Client: The target is a zinc finger DksA/TraR C4-type domain-containing protein from Pseudomonadota: MSQALTAPQLDELKQRLLARRQELHAQMAQNRANLAPAENTAGSVSQDENARLANQTREVDTRLTALDADELARIDRALEAMDAGDYGLCDACGCAIPFERLKIEPMTQHCVACKSAWEHKKGIARA

The starting antibody Fv is: VH: QVQLVQSGAEVKKPGASVKVSCKASGYTFTDYNINWMRQAPGQGLEWMGWIFVPFDLTKYADKFQGRVTFTLDTSISTAYMELSRLRSDDTAVYYCARSPNRRSPFDYWGQGTLVTVSS VL: DVVMTQSPLSLPVTLGQPASISCRSSQSVVGYYNNNYLHWYLQKPGQSPQLLIYKASNRASGVPDRFSGSGSGTDFTLKISRVEAEDVGVYYCMQTLQDPITFGQGTKLEIK

A model of the two together, with the target as the first chain:
């Protein structure tokens, strides 16, 4: 049977999440700097091509910022669960999620059984 | 601000069905569960079941199994409880309440919906 | 089912005096991490229940510090150090360890 996380295990996962959160904040700050409007530096014909490239870069960076925000929200939710004493428990059935799975994916919210049941339900619905 | 707003009071005859809505706002609806409770006049609280919104999975208390159905419309952040084959002892205030997971307490409640079943 | 038994069911109290409500579960409500999955609610007259205490002893946001919870396993207590007029209502304990989720019968607190 899956066991509740030990205090050292919980602390290891918490420190990883805190580090990743800091990393994402830094990435988002850099992406905001990259999204600042480019200054027009020349009055040449190539100015329009430079503007198009800058716009394409901003579109990609905007999409990456949204992905970072999503991951940040999931990290904050996991950290909140640690503070509440609920981290590592399946949100659906309440069973303990194994440490080895949480090592790989610290933000996972569901045990294998519940996730498999949901995937089966969606497969049946499509059929 | 997290808010759960329920549909208005209903008067029903025995044998009919009622469908109570619970519209959520101020949070990501698909991240939380919705629990349904009822409270008969002058009585205590009774848990009817829950719906795990992310997976659209339901669990009903045995007493209501076969008469109650929980459904969702995630496009408008709304949960529904339908109770069929109503009896006079189904007269109660019905509540929806949010919880972050199966073991958490209910942190925000709807205002309640009075359902009166009389002949 | 985990049966939750509250005592007393009626609690008349003089303003400014302490109050104490007991909740006993038919089975342990201790889960993972030694958490007591026992919570307290207040339902004021004409209102929806509001969370007071979660996991036996933690005050919910905005709850005055005159409210405190204690206990573990099967025996739990809610205390109000000085009862105020706004504390009138029905108090419920609730366990979330096992389905079905169950409530105590309620304790009606009144000012005498």

Consultant: Every structure and outcome here comes from computation, not from experiment.

Client: Numbering each chain sequentially, heavy chain (HC) Arg103 in CDR-H3 rests against target Gly94 and hydrogen-bonds to its backbone. What is your verdict on HC p.Arg103Lys: a help, a hindrance, or neither?

Consultant: A predicted hindrance, so the starting design remains our reference, the best so far. Lysine keeps the charge, which suggests charge alone is not enough here, but the complex is too uncertain to show what changes.

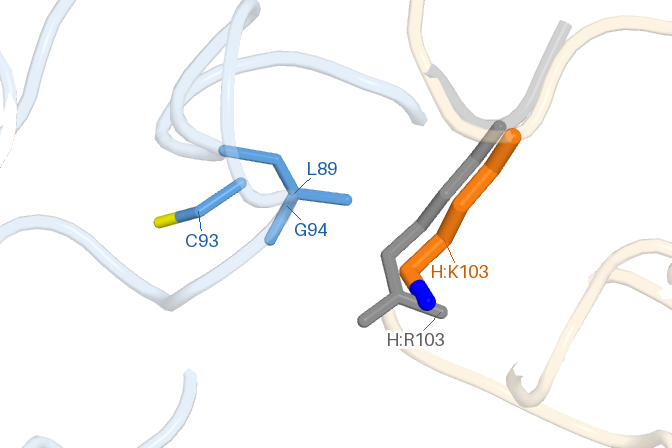
HC p.Arg103Lys, with the old side chain in gray, the new one in orange, and target Leu89, Cys93 and Gly94 in blue. These views use one predicted model apiece and draw its polar contacts as dashes; the text goes by what most predictions agree on, which may be fewer bonds.

Client: HC Asn101, also in CDR-H3, touches target Asp91. Would p.Asn101Arg bind any differently from the reference?

Consultant: Yes, far more strongly, by prediction, and it becomes the reference. Arginine still touches Asp91, lies against target Ala81 and Asp86, and forms salt bridges with target Glu80 and Asp86. Its length and positive charge probably suit an acidic patch that asparagine cannot span.

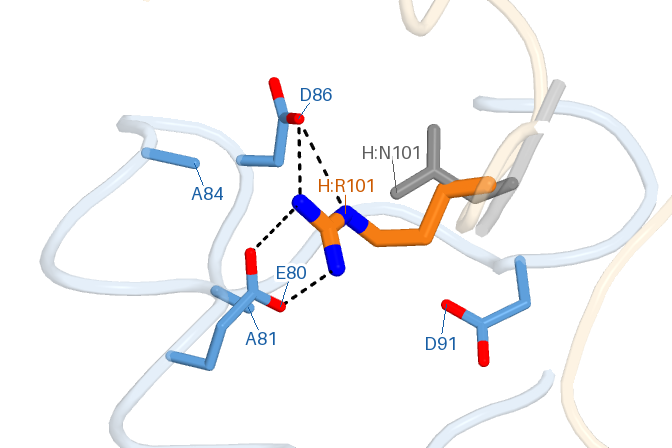
HC p.Asn101Arg with target Glu80, Ala81, Asp86 and Asp91.

Client: Light chain (LC) Tyr32, in CDR-L1, lies against target Leu89 and Ala96. If we introduce p.Tyr32Leu, should we expect improvement?

Consultant: No, expect no meaningful change, and the reference stands. Leucine keeps the Leu89 contact and gives up Ala96, so a smaller hydrophobic side chain seems sufficient.

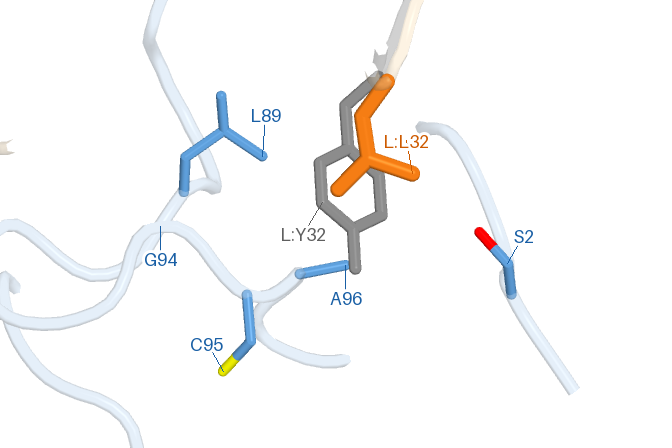
LC p.Tyr32Leu with target Leu89, Cys95 and Ala96.

Client: HC Phe52, in CDR-H2, sits against target Asp91, Ala92 and His110. Is the p.Phe52Met variant expected to keep, gain or lose binding?

Consultant: It is expected to lose a great deal, so we drop it. Methionine reaches the same residues, but its neighbours suffer: HC Arg102 loses its backbone hydrogen bond to target Asp91, HC Arg101 leaves that same aspartate, and HC Phe55 leaves target Cys114. A rigid, flat ring may brace this region better than a flexible chain.

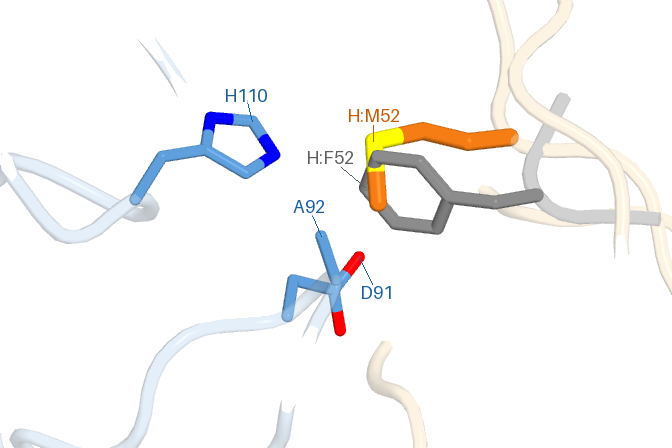
HC p.Phe52Met with target Asp91, Ala92 and His110.

Client: LC Tyr33, in CDR-L1, touches target Ala4, Leu5 and Leu89 and hydrogen-bonds to the backbone of target Tyr87. Tell me what p.Tyr33Leu does to affinity.

Consultant: It leaves predicted affinity about unchanged, and we keep the reference. Leucine retains only Leu5, but LC Tyr32 takes over the bond to Tyr87, and HC Ser104 gains one to target Asp86. These adjustments may offset the loss.

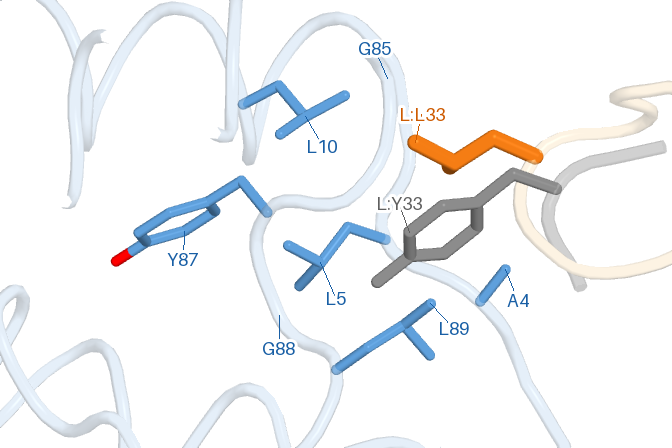
LC p.Tyr33Leu with target Ala4, Leu5, Tyr87 and Leu89.

Client: HC Arg101 pairs with target Glu80 and Asp86 and touches Ala81 and Asp91. Is p.Arg101Ile a help, a hindrance, or neither?

Consultant: A large hindrance in the predictions, so arginine stays. No dependable arrangement of the complex emerges. Isoleucine cannot form salt bridges, and a branched hydrocarbon is probably a poor partner for these carboxylates.

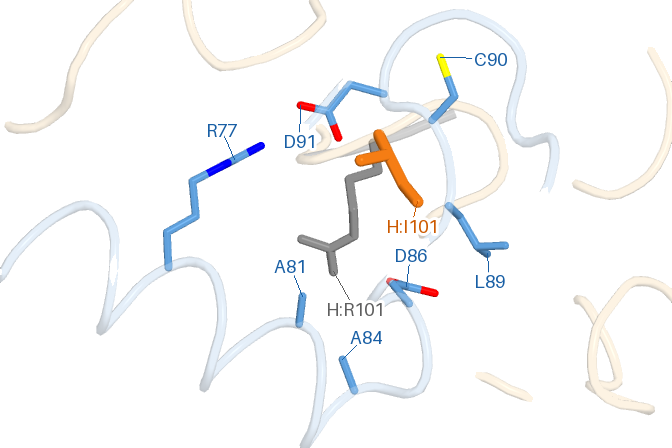
HC p.Arg101Ile with target Ala81, Asp86 and Asp91.

Client: Back to HC Phe52, against target Asp91, Ala92 and His110. Would p.Phe52Leu bind any differently from the reference?

Consultant: Yes, it is predicted to bind far more weakly and is set aside. Its placement is too doubtful to describe contacts. Since leucine and methionine are both hydrophobic, the missing ingredient may be the broad aromatic face.

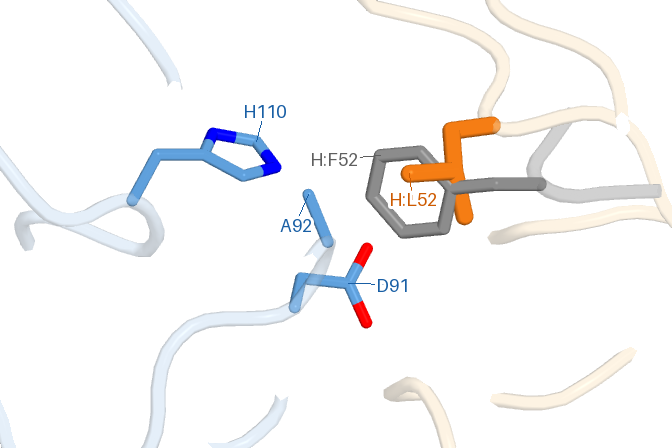
HC p.Phe52Leu with target Asp91, Ala92 and His110.

Client: LC Tyr37, in CDR-L1, only grazes target Asp86 and Leu89. Should we expect p.Tyr37Asn to improve the binder?

Consultant: No, expect much the same, with no change of reference. Asparagine just brushes Asp86. LC Asn35 gains contacts with target Ala84 and Gly85, while some HC contacts fall away. Position 37 seems to contribute little in this setting.

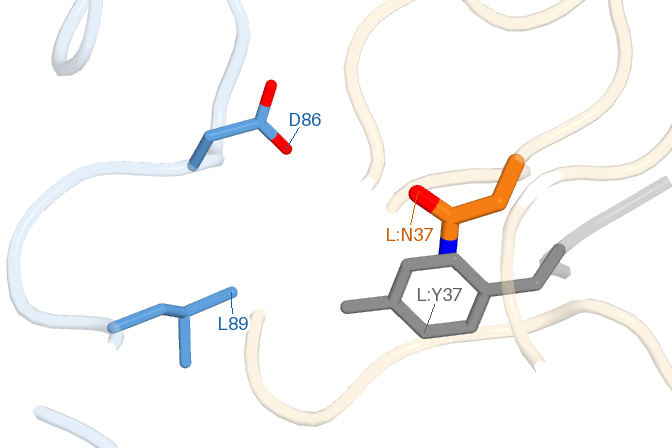
LC p.Tyr37Asn with target Asp86 and Leu89.

Client: HC Asp56, in CDR-H2, hydrogen-bonds through its backbone to target Lys121. Does p.Asp56Tyr keep, gain or lose binding?

Consultant: It is expected to keep it, and is not carried forward. Tyrosine leans on target Trp118, but the bond to Lys121 disappears, which looks like a roughly even trade.

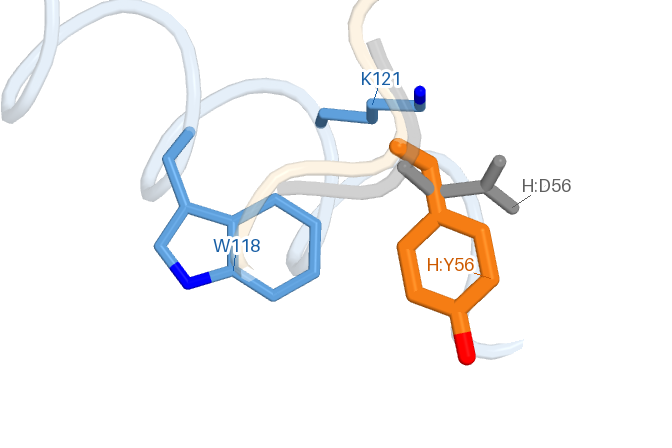
HC p.Asp56Tyr with target Trp118 and Lys121.

Client: HC Arg103 still hydrogen-bonds to the backbone of target Gly94. Tell me what p.Arg103Pro does to affinity.

Consultant: It lowers computed affinity, so the reference holds. Proline loses that bond and scarcely reaches target Leu89 and Gly94. It probably offers too little packing in exchange, and its ring may also constrain the loop.

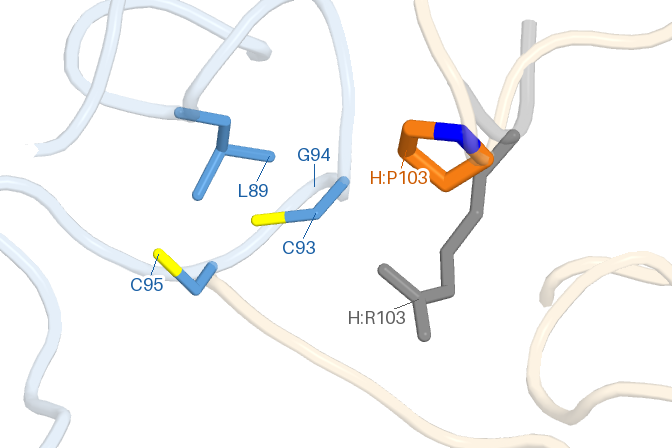
HC p.Arg103Pro with target Leu89, Cys93 and Gly94.

Client: HC Phe55, in CDR-H2, nestles among target His110, Cys114 and Trp118. What is your verdict on p.Phe55Val: help, hindrance, or neither?

Consultant: A hindrance, as modelled, and phenylalanine stays. Valine touches Trp118 and hydrogen-bonds to it through the backbone, but no longer reaches His110 or Cys114. It appears too small to cover this surface.

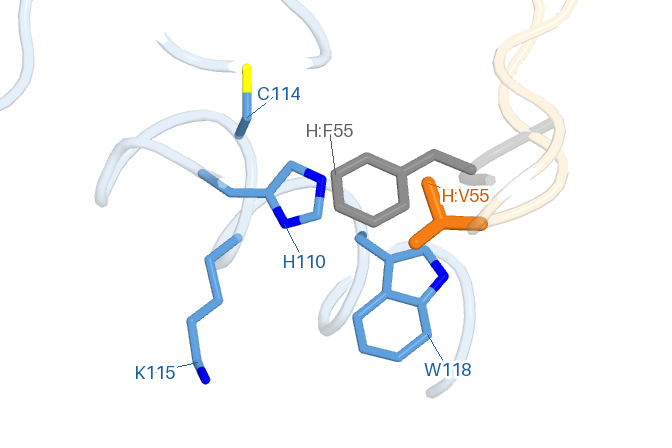
HC p.Phe55Val with target His110, Cys114 and Trp118.

Client: Take LC Tyr32 again, on target Leu89 and Ala96. Would p.Tyr32Val bind any differently?

Consultant: No, essentially no differently in the predictions, so the reference is unchanged. Valine holds on to Leu89 alone, and the hydrogen bonds from HC Arg103 to target Gly94 and from LC Tyr33 to target Tyr87 lapse. As with leucine, modest hydrophobic contact seems enough.

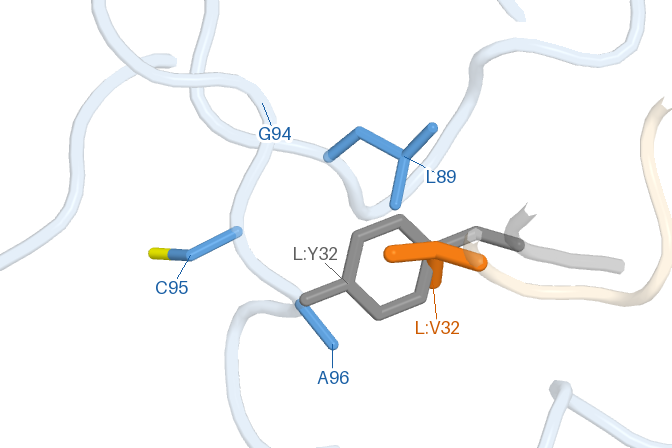
LC p.Tyr32Val with target Leu89, Cys95 and Ala96.

Client: If we introduce HC p.Phe52Trp, where phenylalanine meets target Asp91, Ala92 and His110, should we expect improvement?

Consultant: Yes, improvement is expected, and this variant becomes the reference. Tryptophan preserves those contacts and adds a hydrogen bond to His110. Its indole offers the aromatic face that methionine and leucine lack, plus an NH donor, which plausibly explains the gain.

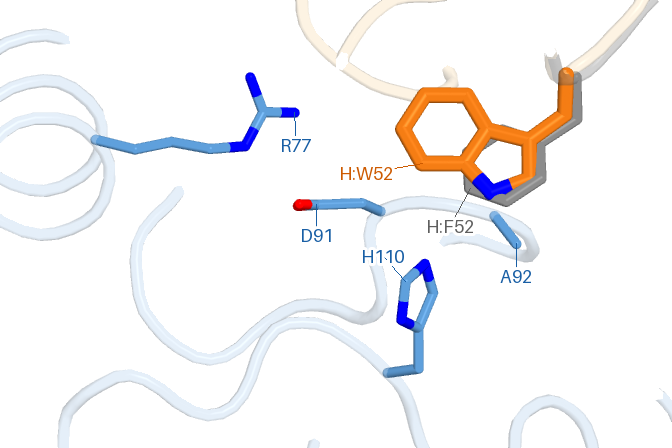
HC p.Phe52Trp with target Asp91, Ala92 and His110.

Client: LC Lys55, in CDR-L2, forms a salt bridge with target Asp86 and hydrogen-bonds to the backbone of target Ala84. Is p.Lys55Val likely to keep, gain or lose binding?

Consultant: It is predicted to lose heavily, so lysine stays. The variant cannot be placed reliably on the target. Short, uncharged valine can make neither side-chain interaction, suggesting that this acidic area needs a positive partner from LC too.

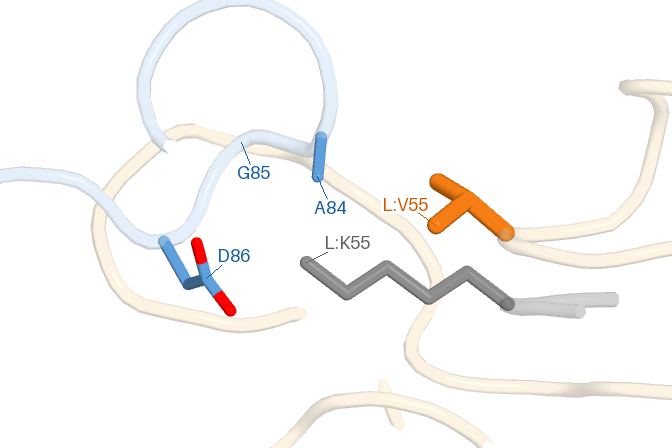
LC p.Lys55Val with target Ala84, Gly85 and Asp86.

Client: HC Arg103 has its hydrogen bond to the backbone of target Gly94 in this reference too. Tell me what p.Arg103Leu does to affinity.

Consultant: It raises predicted affinity, giving a new reference. Leucine settles against Gly94 without the hydrogen bond. Elsewhere, HC Asp56 gains a salt bridge with target Lys121, LC Tyr37 bonds to target Asp86, and LC Tyr32 reaches target Ala4, although HC Arg101 lets go of Asp86. Leucine may fit the exposed glycine backbone better than charged lysine or constrained proline, though the gain could also come from those wider shifts.

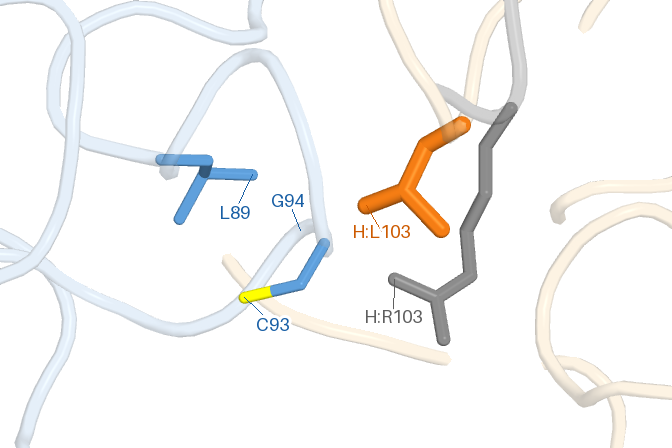
HC p.Arg103Leu with target Leu89, Cys93 and Gly94.

Client: HC Leu57, in CDR-H2, makes only glancing contact with target Cys114 and Lys121. Is p.Leu57Asp a help, a hindrance, or neither?

Consultant: A large predicted hindrance, and we leave it out. Aspartate touches target Trp118 and pairs with Lys121, but HC Asp56 loses its own bridge to that lysine, and HC Trp52 loses its hydrogen bond to target His110. Adjacent carboxylates may compete and unsettle the loop. HC Arg101 regains target Asp86, however, so the contacts do not fully explain the size of the drop.

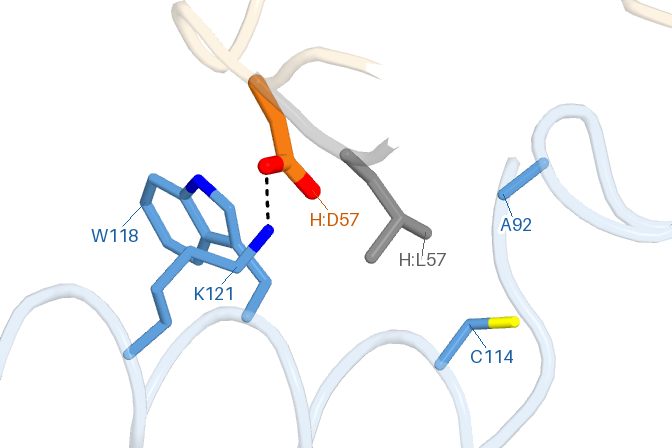
HC p.Leu57Asp with target Cys114, Trp118 and Lys121.

Client: HC Phe55 now touches target His110, Cys114, Lys115 and Trp118, with its backbone bonded to target Lys121. Would p.Phe55Asn bind any differently from the reference?

Consultant: Yes, more weakly, by prediction, so the reference stands. Asparagine touches and hydrogen-bonds to Trp118 and keeps the backbone bond, but abandons the rest. As with valine, a new hydrogen bond apparently cannot replace the ring's coverage.

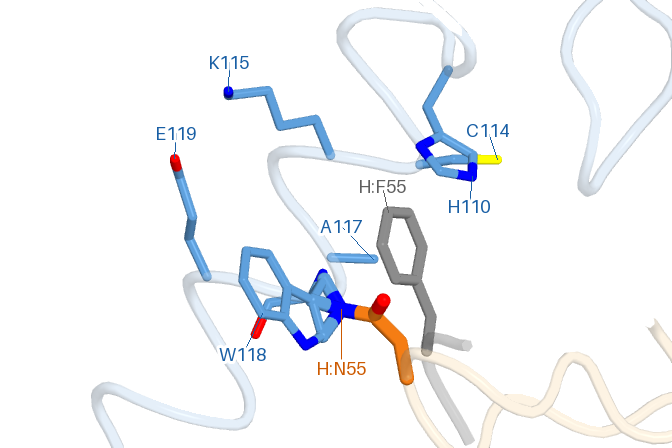
HC p.Phe55Asn with target His110, Cys114, Lys115 and Trp118.

Client: Which design comes out best overall?

Consultant: The one carrying HC p.Phe52Trp/p.Asn101Arg/p.Arg103Leu, with LC unchanged. It ranks far above the start, and its interface is predicted with moderate confidence. Its sequence is: VH: QVQLVQSGAEVKKPGASVKVSCKASGYTFTDYNINWMRQAPGQGLEWMGWIWVPFDLTKYADKFQGRVTFTLDTSISTAYMELSRLRSDDTAVYYCARSPRRLSPFDYWGQGTLVTVSS VL: DVVMTQSPLSLPVTLGQPASISCRSSQSVVGYYNNNYLHWYLQKPGQSPQLLIYKASNRASGVPDRFSGSGSGTDFTLKISRVEAEDVGVYYCMQTLQDPITFGQGTKLEIK

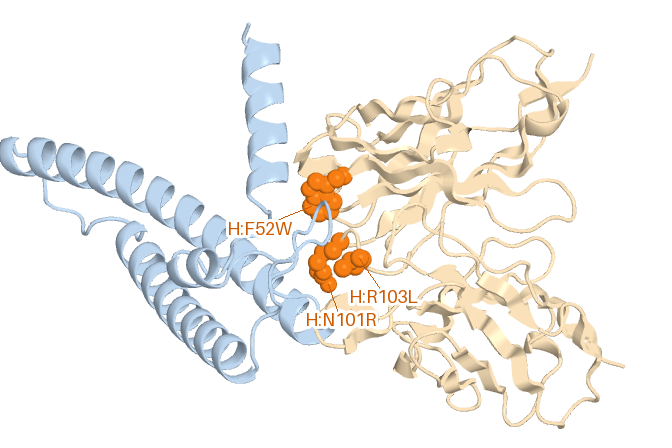
The whole final complex, with the target in pale blue, the binder in pale orange, and HC Trp52, Arg101 and Leu103 as orange spheres.

Client: What does this target want from a binder?

Consultant: The predictions favor long, positive side chains facing its acidic patch: arginine at HC 101 for target Glu80, and lysine at LC 55 for target Asp86. They favor aromatic rings in CDR-H2: tryptophan at HC 52 against target Asp91, Ala92 and His110, and phenylalanine at HC 55 across target His110, Cys114 and Trp118. At HC 103, leucine against target Gly94 does best among the residues tried. LC 32, 33 and 37 and HC 56 tolerate the individual mutations tried, without benefit.

The predictions argue against short hydrophobic residues at HC 101 or LC 55, removing the rings at HC 52 or 55, lysine or proline at HC 103, and aspartate at HC 57, even though it forms a salt bridge of its own.